A nanobody against a fungal cupin barrel

A tryptophan sits on a beta strand of our target, with a phenylalanine two places before it. The target is a Cupin 2 conserved barrel domain-containing protein from leotiomyceta, and the binder is a nanobody. Every structure and outcome here is a model's prediction, untested by experiment.

The target sequence: MSQDEAERKVREWGFNSVFTWTDRPNAHYPPHTHAGLTTHLILQGSLTLTYPDDEEPTKLVCGPGFRLDVDAHRRHEVWIGESGCTYVIGE

The starting nanobody: QVQLQESGGGLVQAGGSLRLSCVASGRTLSDFPMVWFRQAPGKERKFVAAIKDDLTSYAESVKGRFTISRDNAKNTVHLQMNSLKPEDTAVYYCHSMLLFSSEGYWGKGTQVTVSS

Co-folded model of the target and the binder:
């Protein structure tokens, strides 16, 4: 899936502010929360998501083609994979 | 409450330059990605440029002409726009967001008009 196709798809899902971003390998987003919904469509590489406030937190590995929506107010933490991660962001 | 304020827009002839600024209050900009979007009348809002830490990204239509930068001491993000074209005419918005989540805040926009 090309970047242009992916961005169009995210807009079709109803997100009006859309762009593509690439994180460096092993980048880390510490635990945090947010008030609104965002979507992430993975194009290349991978990331890992956890919800640390779950009773038995597990890791969700997200690779190319995966749509990750993070629930509002649910505390979460993200690690970027060893090869980096390219994803389309929509909000 | 977080507030974003754009400035630096105006009327300029094609080939000219403008420098936009976005000043934040209530949030330290160095902790968040900052994004410029633009919207022409009757068109969708379009990505222009983003900055996070030392990383930048640009829309293909502005690469080589626009430069995004950040002045953390002044809590300000800039967009230097060179070699302006009539197609760059739009309201330019700065946007503060947290990746993988959004307590996203938008400025009210600054008009850029490029005449031929």
């Amino acid at each position: 899936m090309s970047q242009d196709e992916a961005e169009r798809k995210v807009r079709e899902w109803g997100f009006n502010s859309v762009f593509t971003w690439t994180d460096r390998p092993n980048a880390h987003y510490p635990p945090h929360t947010h008030a609104g919904l965002t979507t992430h469509l993975i194009l290349q590489g991978s990331l890992t998501l956890t919800y640390p406030d779950d009773e038995e937190p597990t890791k969700l590995v997200c690779g190319p083609g995966f749509r990750l929506d993070v629930d509002a107010h649910r505390r979460h933490e993200v690690w970027i994979g060893e090869s980096g991660c390219t994803y389309v962001i929509g909000e | 409450q977080v507030q974003l304020q754009e400035s630096g827009g105006g009327l300029v002839q094609a080939g000219g330059s403008l420098r936009l600024s976005c000043v934040a209050s209530g949030r330290t900009l160095s902790d968040f990605p900052m994004v410029w979007f633009r919207q022409a009348p009757g068109k969708e809002r379009k990505f222009v440029a983003a900055i996070k830490d030392d990383l930048t990204s640009y829309a293909e239509s502005v690469k080589g002409r626009f430069t995004i930068s950040r002045d953390n001491a002044k809590n300000t993000v800039h967009l230097q726009m060179n070699s302006l074209k009539p197609e760059d005419t739009a309201v330019y918005y700065c946007h503060s967001m947290l990746l993988f989540s959004s307590e996203g805040y938008w400025g009210k926009g600054t008009q850029v008009t490029v005449s031929s």

Numbering runs sequentially along each chain, without an antibody scheme. Each trial makes substitutions in the best binder so far, the incumbent.

We begin with isoleucine in place of Pro33, a CDR1 residue with no steady target contact. The predicted verdict: strongly stabilizing for binding. Ile33 packs against the target's Phe19 and that tryptophan, Trp21, probably covering aromatic surface that proline leaves bare. This becomes the incumbent.

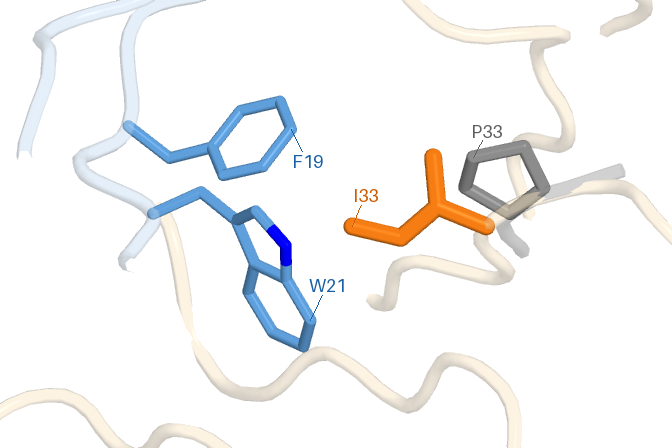
Isoleucine in place of Pro33 by target Phe19 and Trp21, with the old side chain gray, the new orange and the target blue. Each close-up shows one of several predicted models, with close polar atoms joined by dashes; the text follows the consensus of the predictions, so the two can differ.

Next come threonine in place of Val35, which touches the target's Phe19 from CDR1, and glycine in place of Ser102, which hydrogen-bonds from CDR3 to the target's His34 and the backbone of Ala35 and Gly36. If tested, the pair should come out about level with the incumbent, which stays. Both new residues only graze the target, and the contacts don't explain why this costs so little.

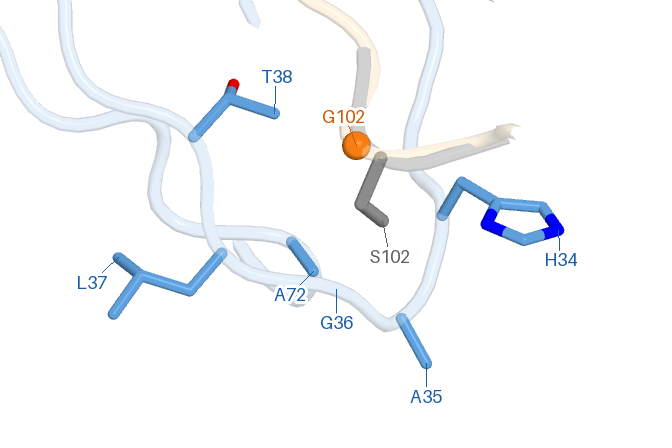
Glycine in place of Ser102, beside the target's His34 to Thr38.

Now take valine in place of Ile51, which brushes the target's Trp21 from CDR2, and tyrosine in place of Met97, which lies in CDR3 against the target's Phe19, Ile89 and Glu91. The modeled complex suggests that they loosen binding, so neither is kept. Val51 still brushes Trp21, while Tyr97 loses Phe19, but either substitution could be responsible.

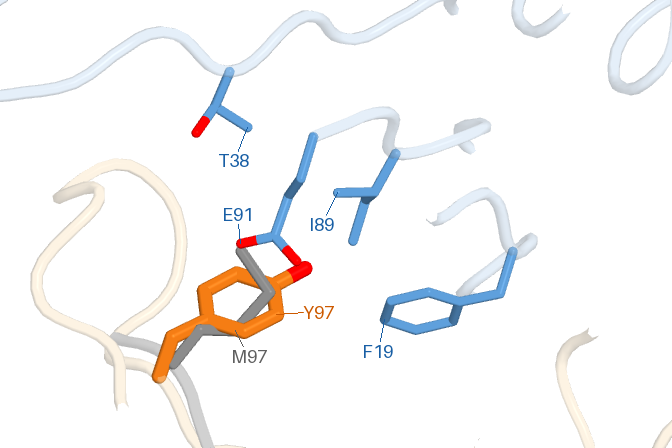
Tyrosine in place of Met97, near target Phe19, Ile89 and Glu91.

The next trial again gives up the serine's hydrogen bonds, with glycine in place of Ser102, and adds serine in place of Gly104, a CDR3 residue without steady contact. The pair is predicted to make the binder more potent, and both are carried forward. Ser104 hydrogen-bonds to the target's Glu91, while Gly102 skims the His34 loop. A hydroxyl suits a carboxylate, though we cannot divide the credit.

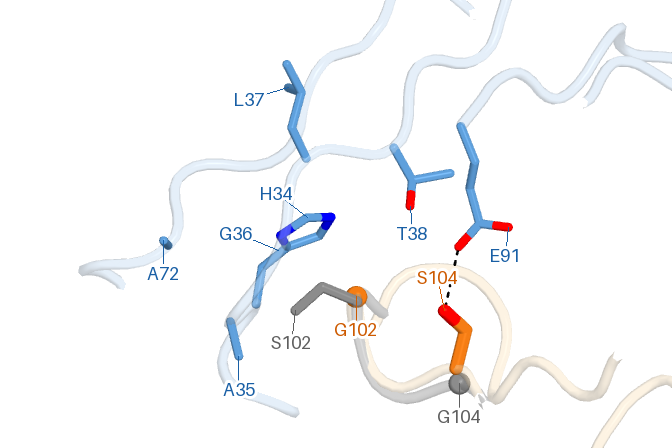
Glycine in place of Ser102 and serine in place of Gly104, with target His34, Gly36 and Glu91.

Consider glycine in place of Asp54, which forms a salt bridge from CDR2 to the target's Arg24. This binder is expected to bind about as avidly as the incumbent, which remains. Gly54 has no steady contact, so the bridge seems to add little, perhaps because water competes for the charges.

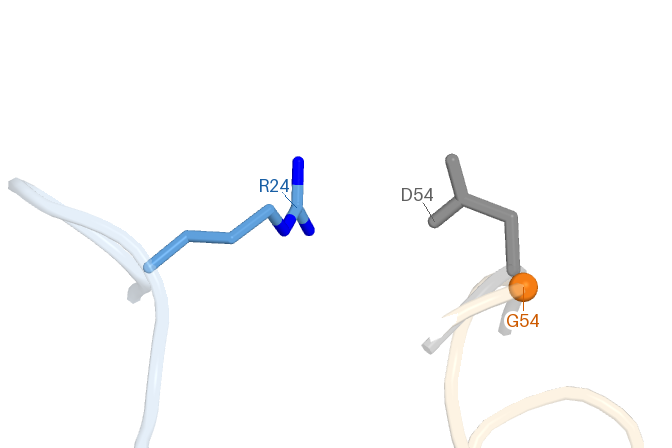
Glycine in place of Asp54, near target Arg24.

We turn to glutamine in place of Phe100. This CDR3 ring nestles among the target's Tyr29, His40, Leu47, Leu68, Val78 and Tyr87, and its backbone hydrogen-bonds to His76. The computed verdict is roughly neutral for binding, and we keep the incumbent. Gln100 only skims the target's Tyr29 and His32 to His34, while the pose shifts and the framework gains contacts with the target's Val18 and Arg11. Those might compensate, but the contacts offer no firm explanation.

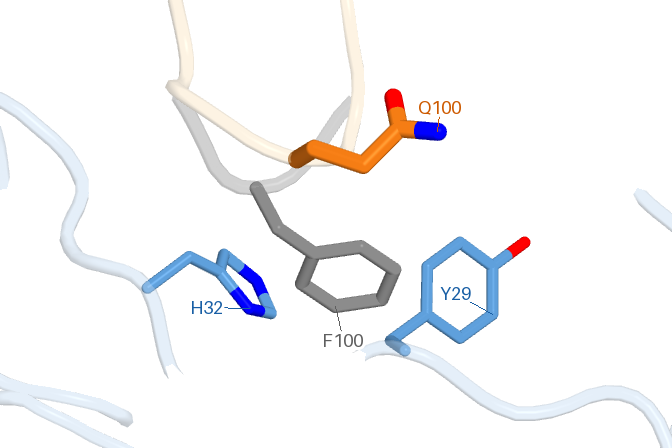
Glutamine in place of Phe100 near target Tyr29 and His32, with the old binder laid onto the new pose.

Then comes leucine in place of Phe100, in that same pocket, with serine in place of Lys52, which leans from CDR2 on the target's Trp21 and Tyr29. In a test, this design is expected to fall behind the incumbent, so it is dropped. Leu100 keeps the pocket contacts except Leu68, and Ser52 loses Tyr29. Since glutamine is tolerated at 100, we cannot simply blame the missing ring.

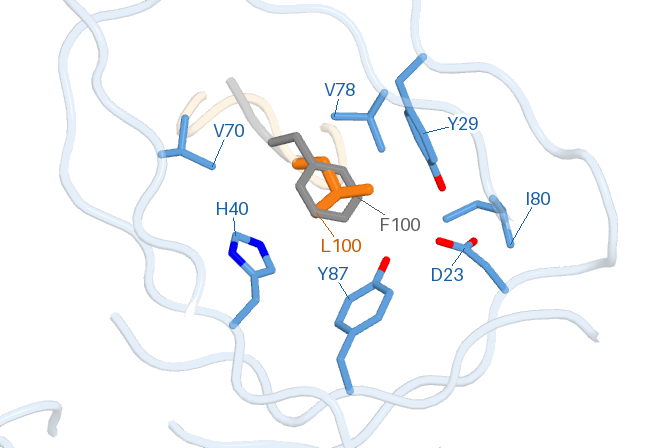
Leucine in place of Phe100, among target Tyr29, His40, Val78 and Tyr87.

We revisit tyrosine in place of Met97, this time alone, with the methionine still touching the target's Phe19, Ile89 and Glu91. The model suggests tighter binding, and this becomes the incumbent. Tyr97 packs on the target's Thr38, His40 and Ile89 and hydrogen-bonds to His40, while the binder's Phe100 reaches Ile80. That bond, absent from the earlier tyrosine variant, may be the gain. The backgrounds differ at 51, 102 and 104, any of which could affect how the ring settles.

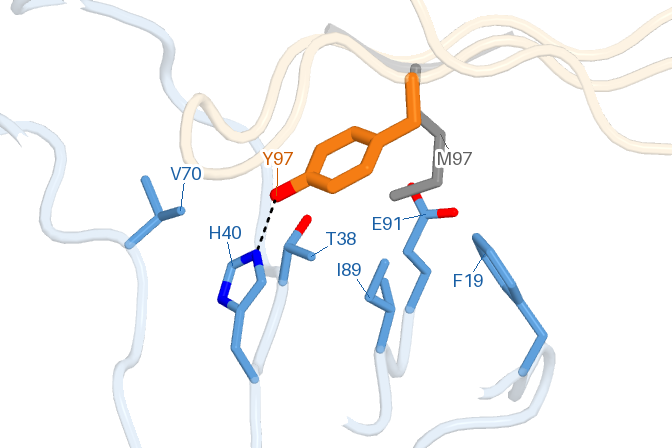
Tyrosine in place of Met97, near target Thr38, His40 and Ile89.

What about leucine in place of Tyr97, the residue now against the target's Thr38, His40 and Ile89? It is predicted to leave the binder less potent, so tyrosine stays. Leu97 touches only the target's Phe19, presumably lacking the reach and the hydroxyl to engage His40.

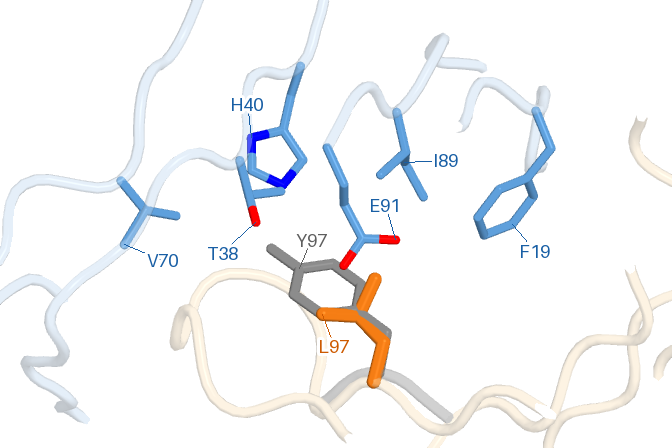
Leucine in place of Tyr97, with target Phe19, Thr38 and His40.

Next are tyrosine in place of Ala50, in CDR2 against the target's Trp21, and threonine in place of Ser101, in CDR3 against its His32. The result is expected to bind far less avidly than the incumbent and is discarded. Tyr50 adds the target's Phe19 and Thr101 gains a backbone hydrogen bond to His32, but the binder's Leu55 and Ser57 leave Trp21, and Tyr97 loses its hydrogen bond. The large ring may wedge CDR2 away, though neither substitution is tried alone.

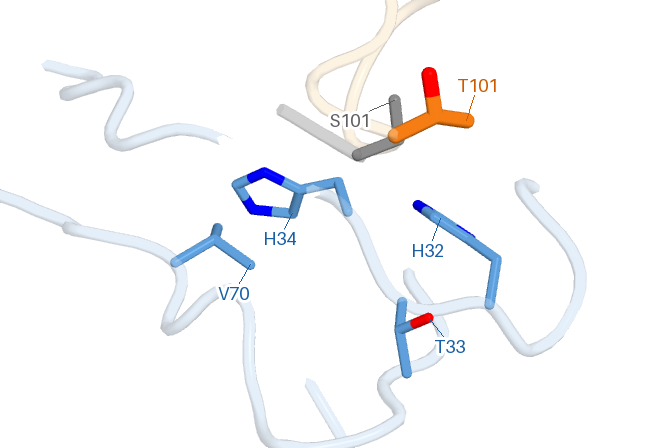
Threonine in place of Ser101, near target His32 and His34.

Now we try histidine in place of Leu99, which rests on the target's Tyr29 from CDR3. The predicted verdict is strongly destabilizing for binding, and leucine stays. His99 touches the target's Trp21 and Tyr29 and hydrogen-bonds to Tyr29 and Tyr87. Those bonds may not repay the cost of burying a polar ring among aromatics.

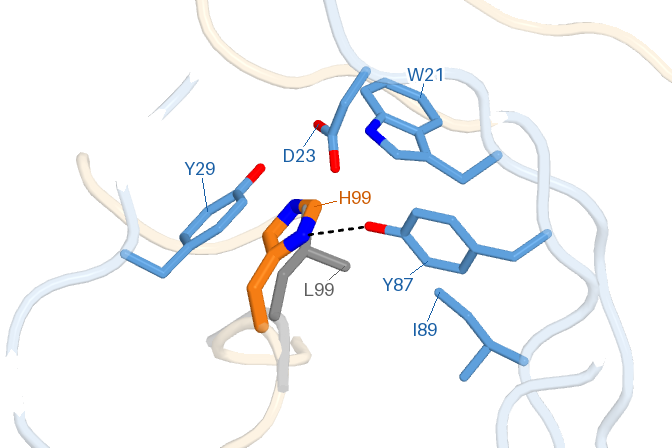
Histidine in place of Leu99, among target Trp21, Tyr29 and Tyr87.

Take alanine in place of Gly102, which lightly touches the target's His34, Gly36, Thr38 and Val70. If tested, it should trail the incumbent by a wide margin, so we pass it over. Ala102 presses on His34 and Gly36. Serine once fitted here, but the remodeled CDR3 may need glycine's small size or backbone freedom.

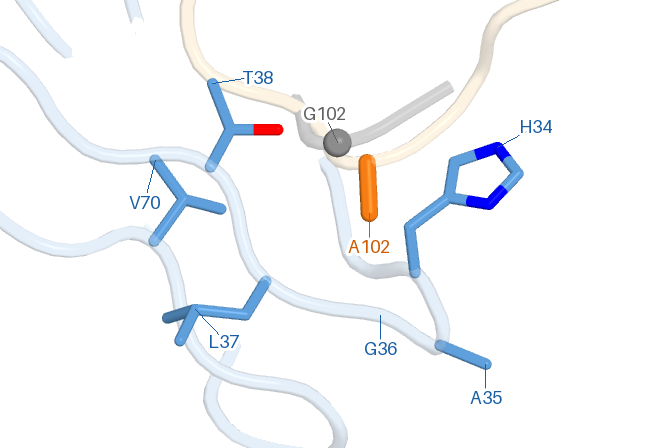
Alanine in place of Gly102, beside target His34 and Gly36.

At the same spot by the target's His34 loop, we try glutamine in place of Gly102. The modeled complex suggests much looser binding, and glycine remains. Gln102 packs only on His34, and the binder's Phe100 loses the target's Ile80, consistent with a side chain nudging CDR3 out of position.

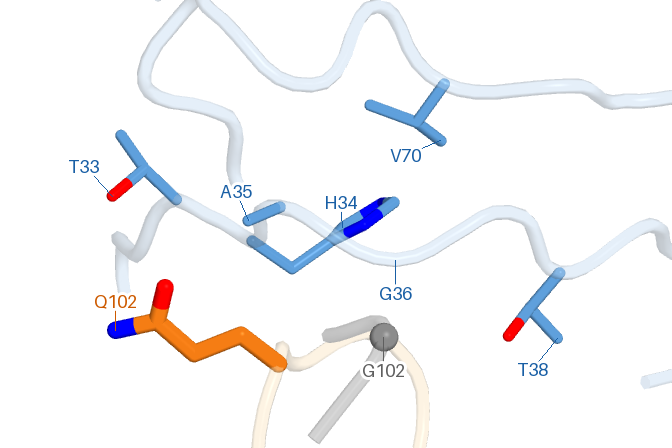
Glutamine in place of Gly102, beside target His34.

Threonine in place of Gly102, facing that loop again, now comes with proline in place of Val35, which touches the target's Phe19. Together they are predicted to make the binder far less potent, and neither is kept. Pro35 retains Phe19. Thr102 makes hydrogen bonds and packs along the target's His34 to Thr38, but the binder's Ser104 loses its bond to Glu91. Crowding is plausible, as is strain from proline.

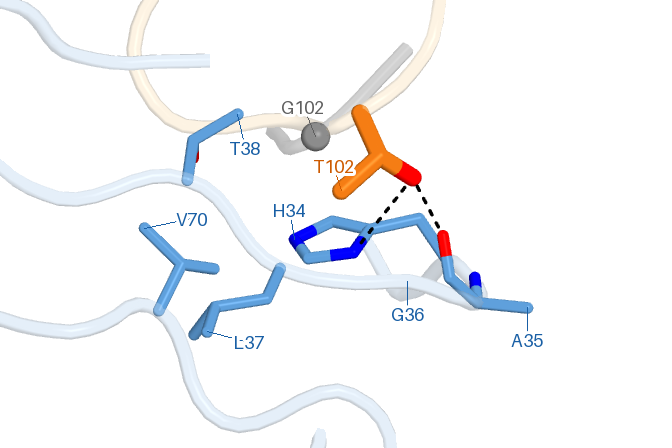
Threonine in place of Gly102, along the target's His34 to Thr38.

Back against the target's Tyr29, we put phenylalanine in place of Leu99. This binder is expected to bind much less avidly than the incumbent, which stands. Phe99 adds the target's Tyr87, while neighboring Phe100 loses Ile80. With both rings faring poorly at 99, shape probably matters beyond polarity.

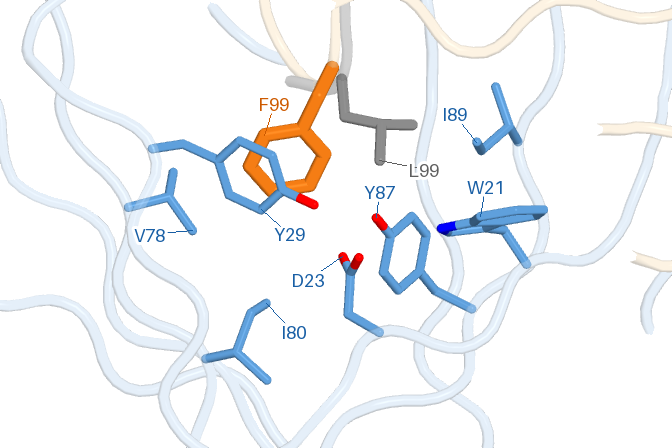
Phenylalanine in place of Leu99, near target Tyr29 and Tyr87.

Consider also methionine in place of Ile33, on the target's Phe19 and Trp21, with valine in place of Leu99, on its Tyr29. The computed verdict is destabilizing for binding, so both are dropped. Met33 adds the target's Ile89 and Val99 adds Tyr87, yet the binder's Phe100 again loses Ile80. Either substitution may disturb the fit.

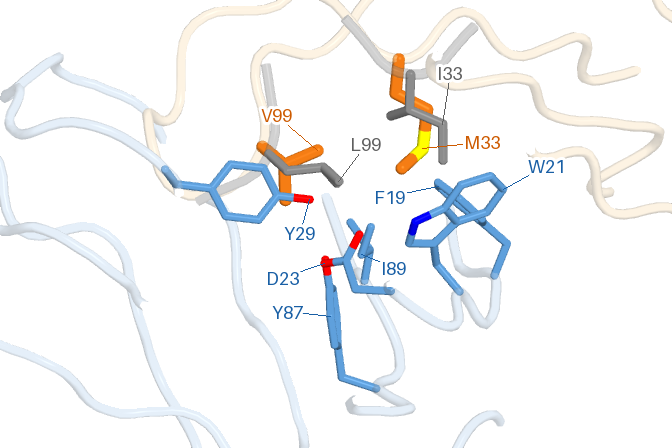
Methionine in place of Ile33 and valine in place of Leu99, near target Phe19, Trp21 and Tyr29.

The best design overall therefore carries Ile33, Tyr97, Gly102 and Ser104. It is predicted to bind far better than the start, with a confidently modeled interface.

Its sequence: QVQLQESGGGLVQAGGSLRLSCVASGRTLSDFIMVWFRQAPGKERKFVAAIKDDLTSYAESVKGRFTISRDNAKNTVHLQMNSLKPEDTAVYYCHSYLLFSGESYWGKGTQVTVSS

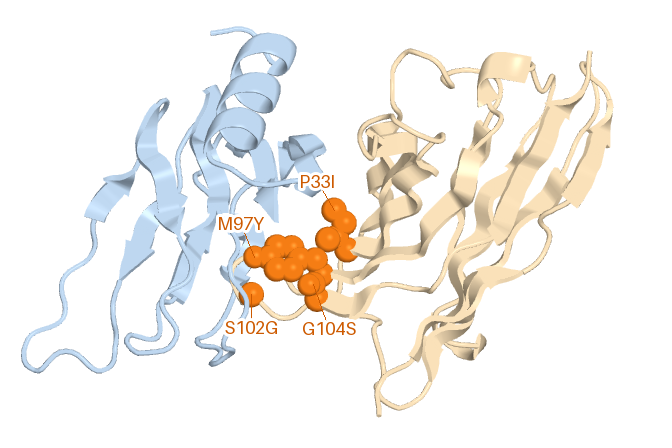
The final complex, target pale blue and binder pale orange, with side chains that differ from the start as orange spheres.

So what does this target want? The predictions favor hydrophobic cover over its Phe19 and Trp21, above all from the binder's Ile33, with Val35, Phe47 and a small Ala50 alongside. In CDR3 they favor a tyrosine at 97 that reaches the target's His40, leucine at 99 against its Tyr29, and glycine at 102 beside its His34 loop, paired with a serine at 104 bonding to its Glu91. The binder's Phe100 fills a largely hydrophobic pocket, although one polar variant does about as well in another pose, and the Asp54 salt bridge appears dispensable. The predictions argue against rings at 99, against adding a side chain at 102 in this finished loop, and, less certainly, against bulk at 50. Extra contacts alone are a poor guide, since several substitutions gain them while predicted binding falls.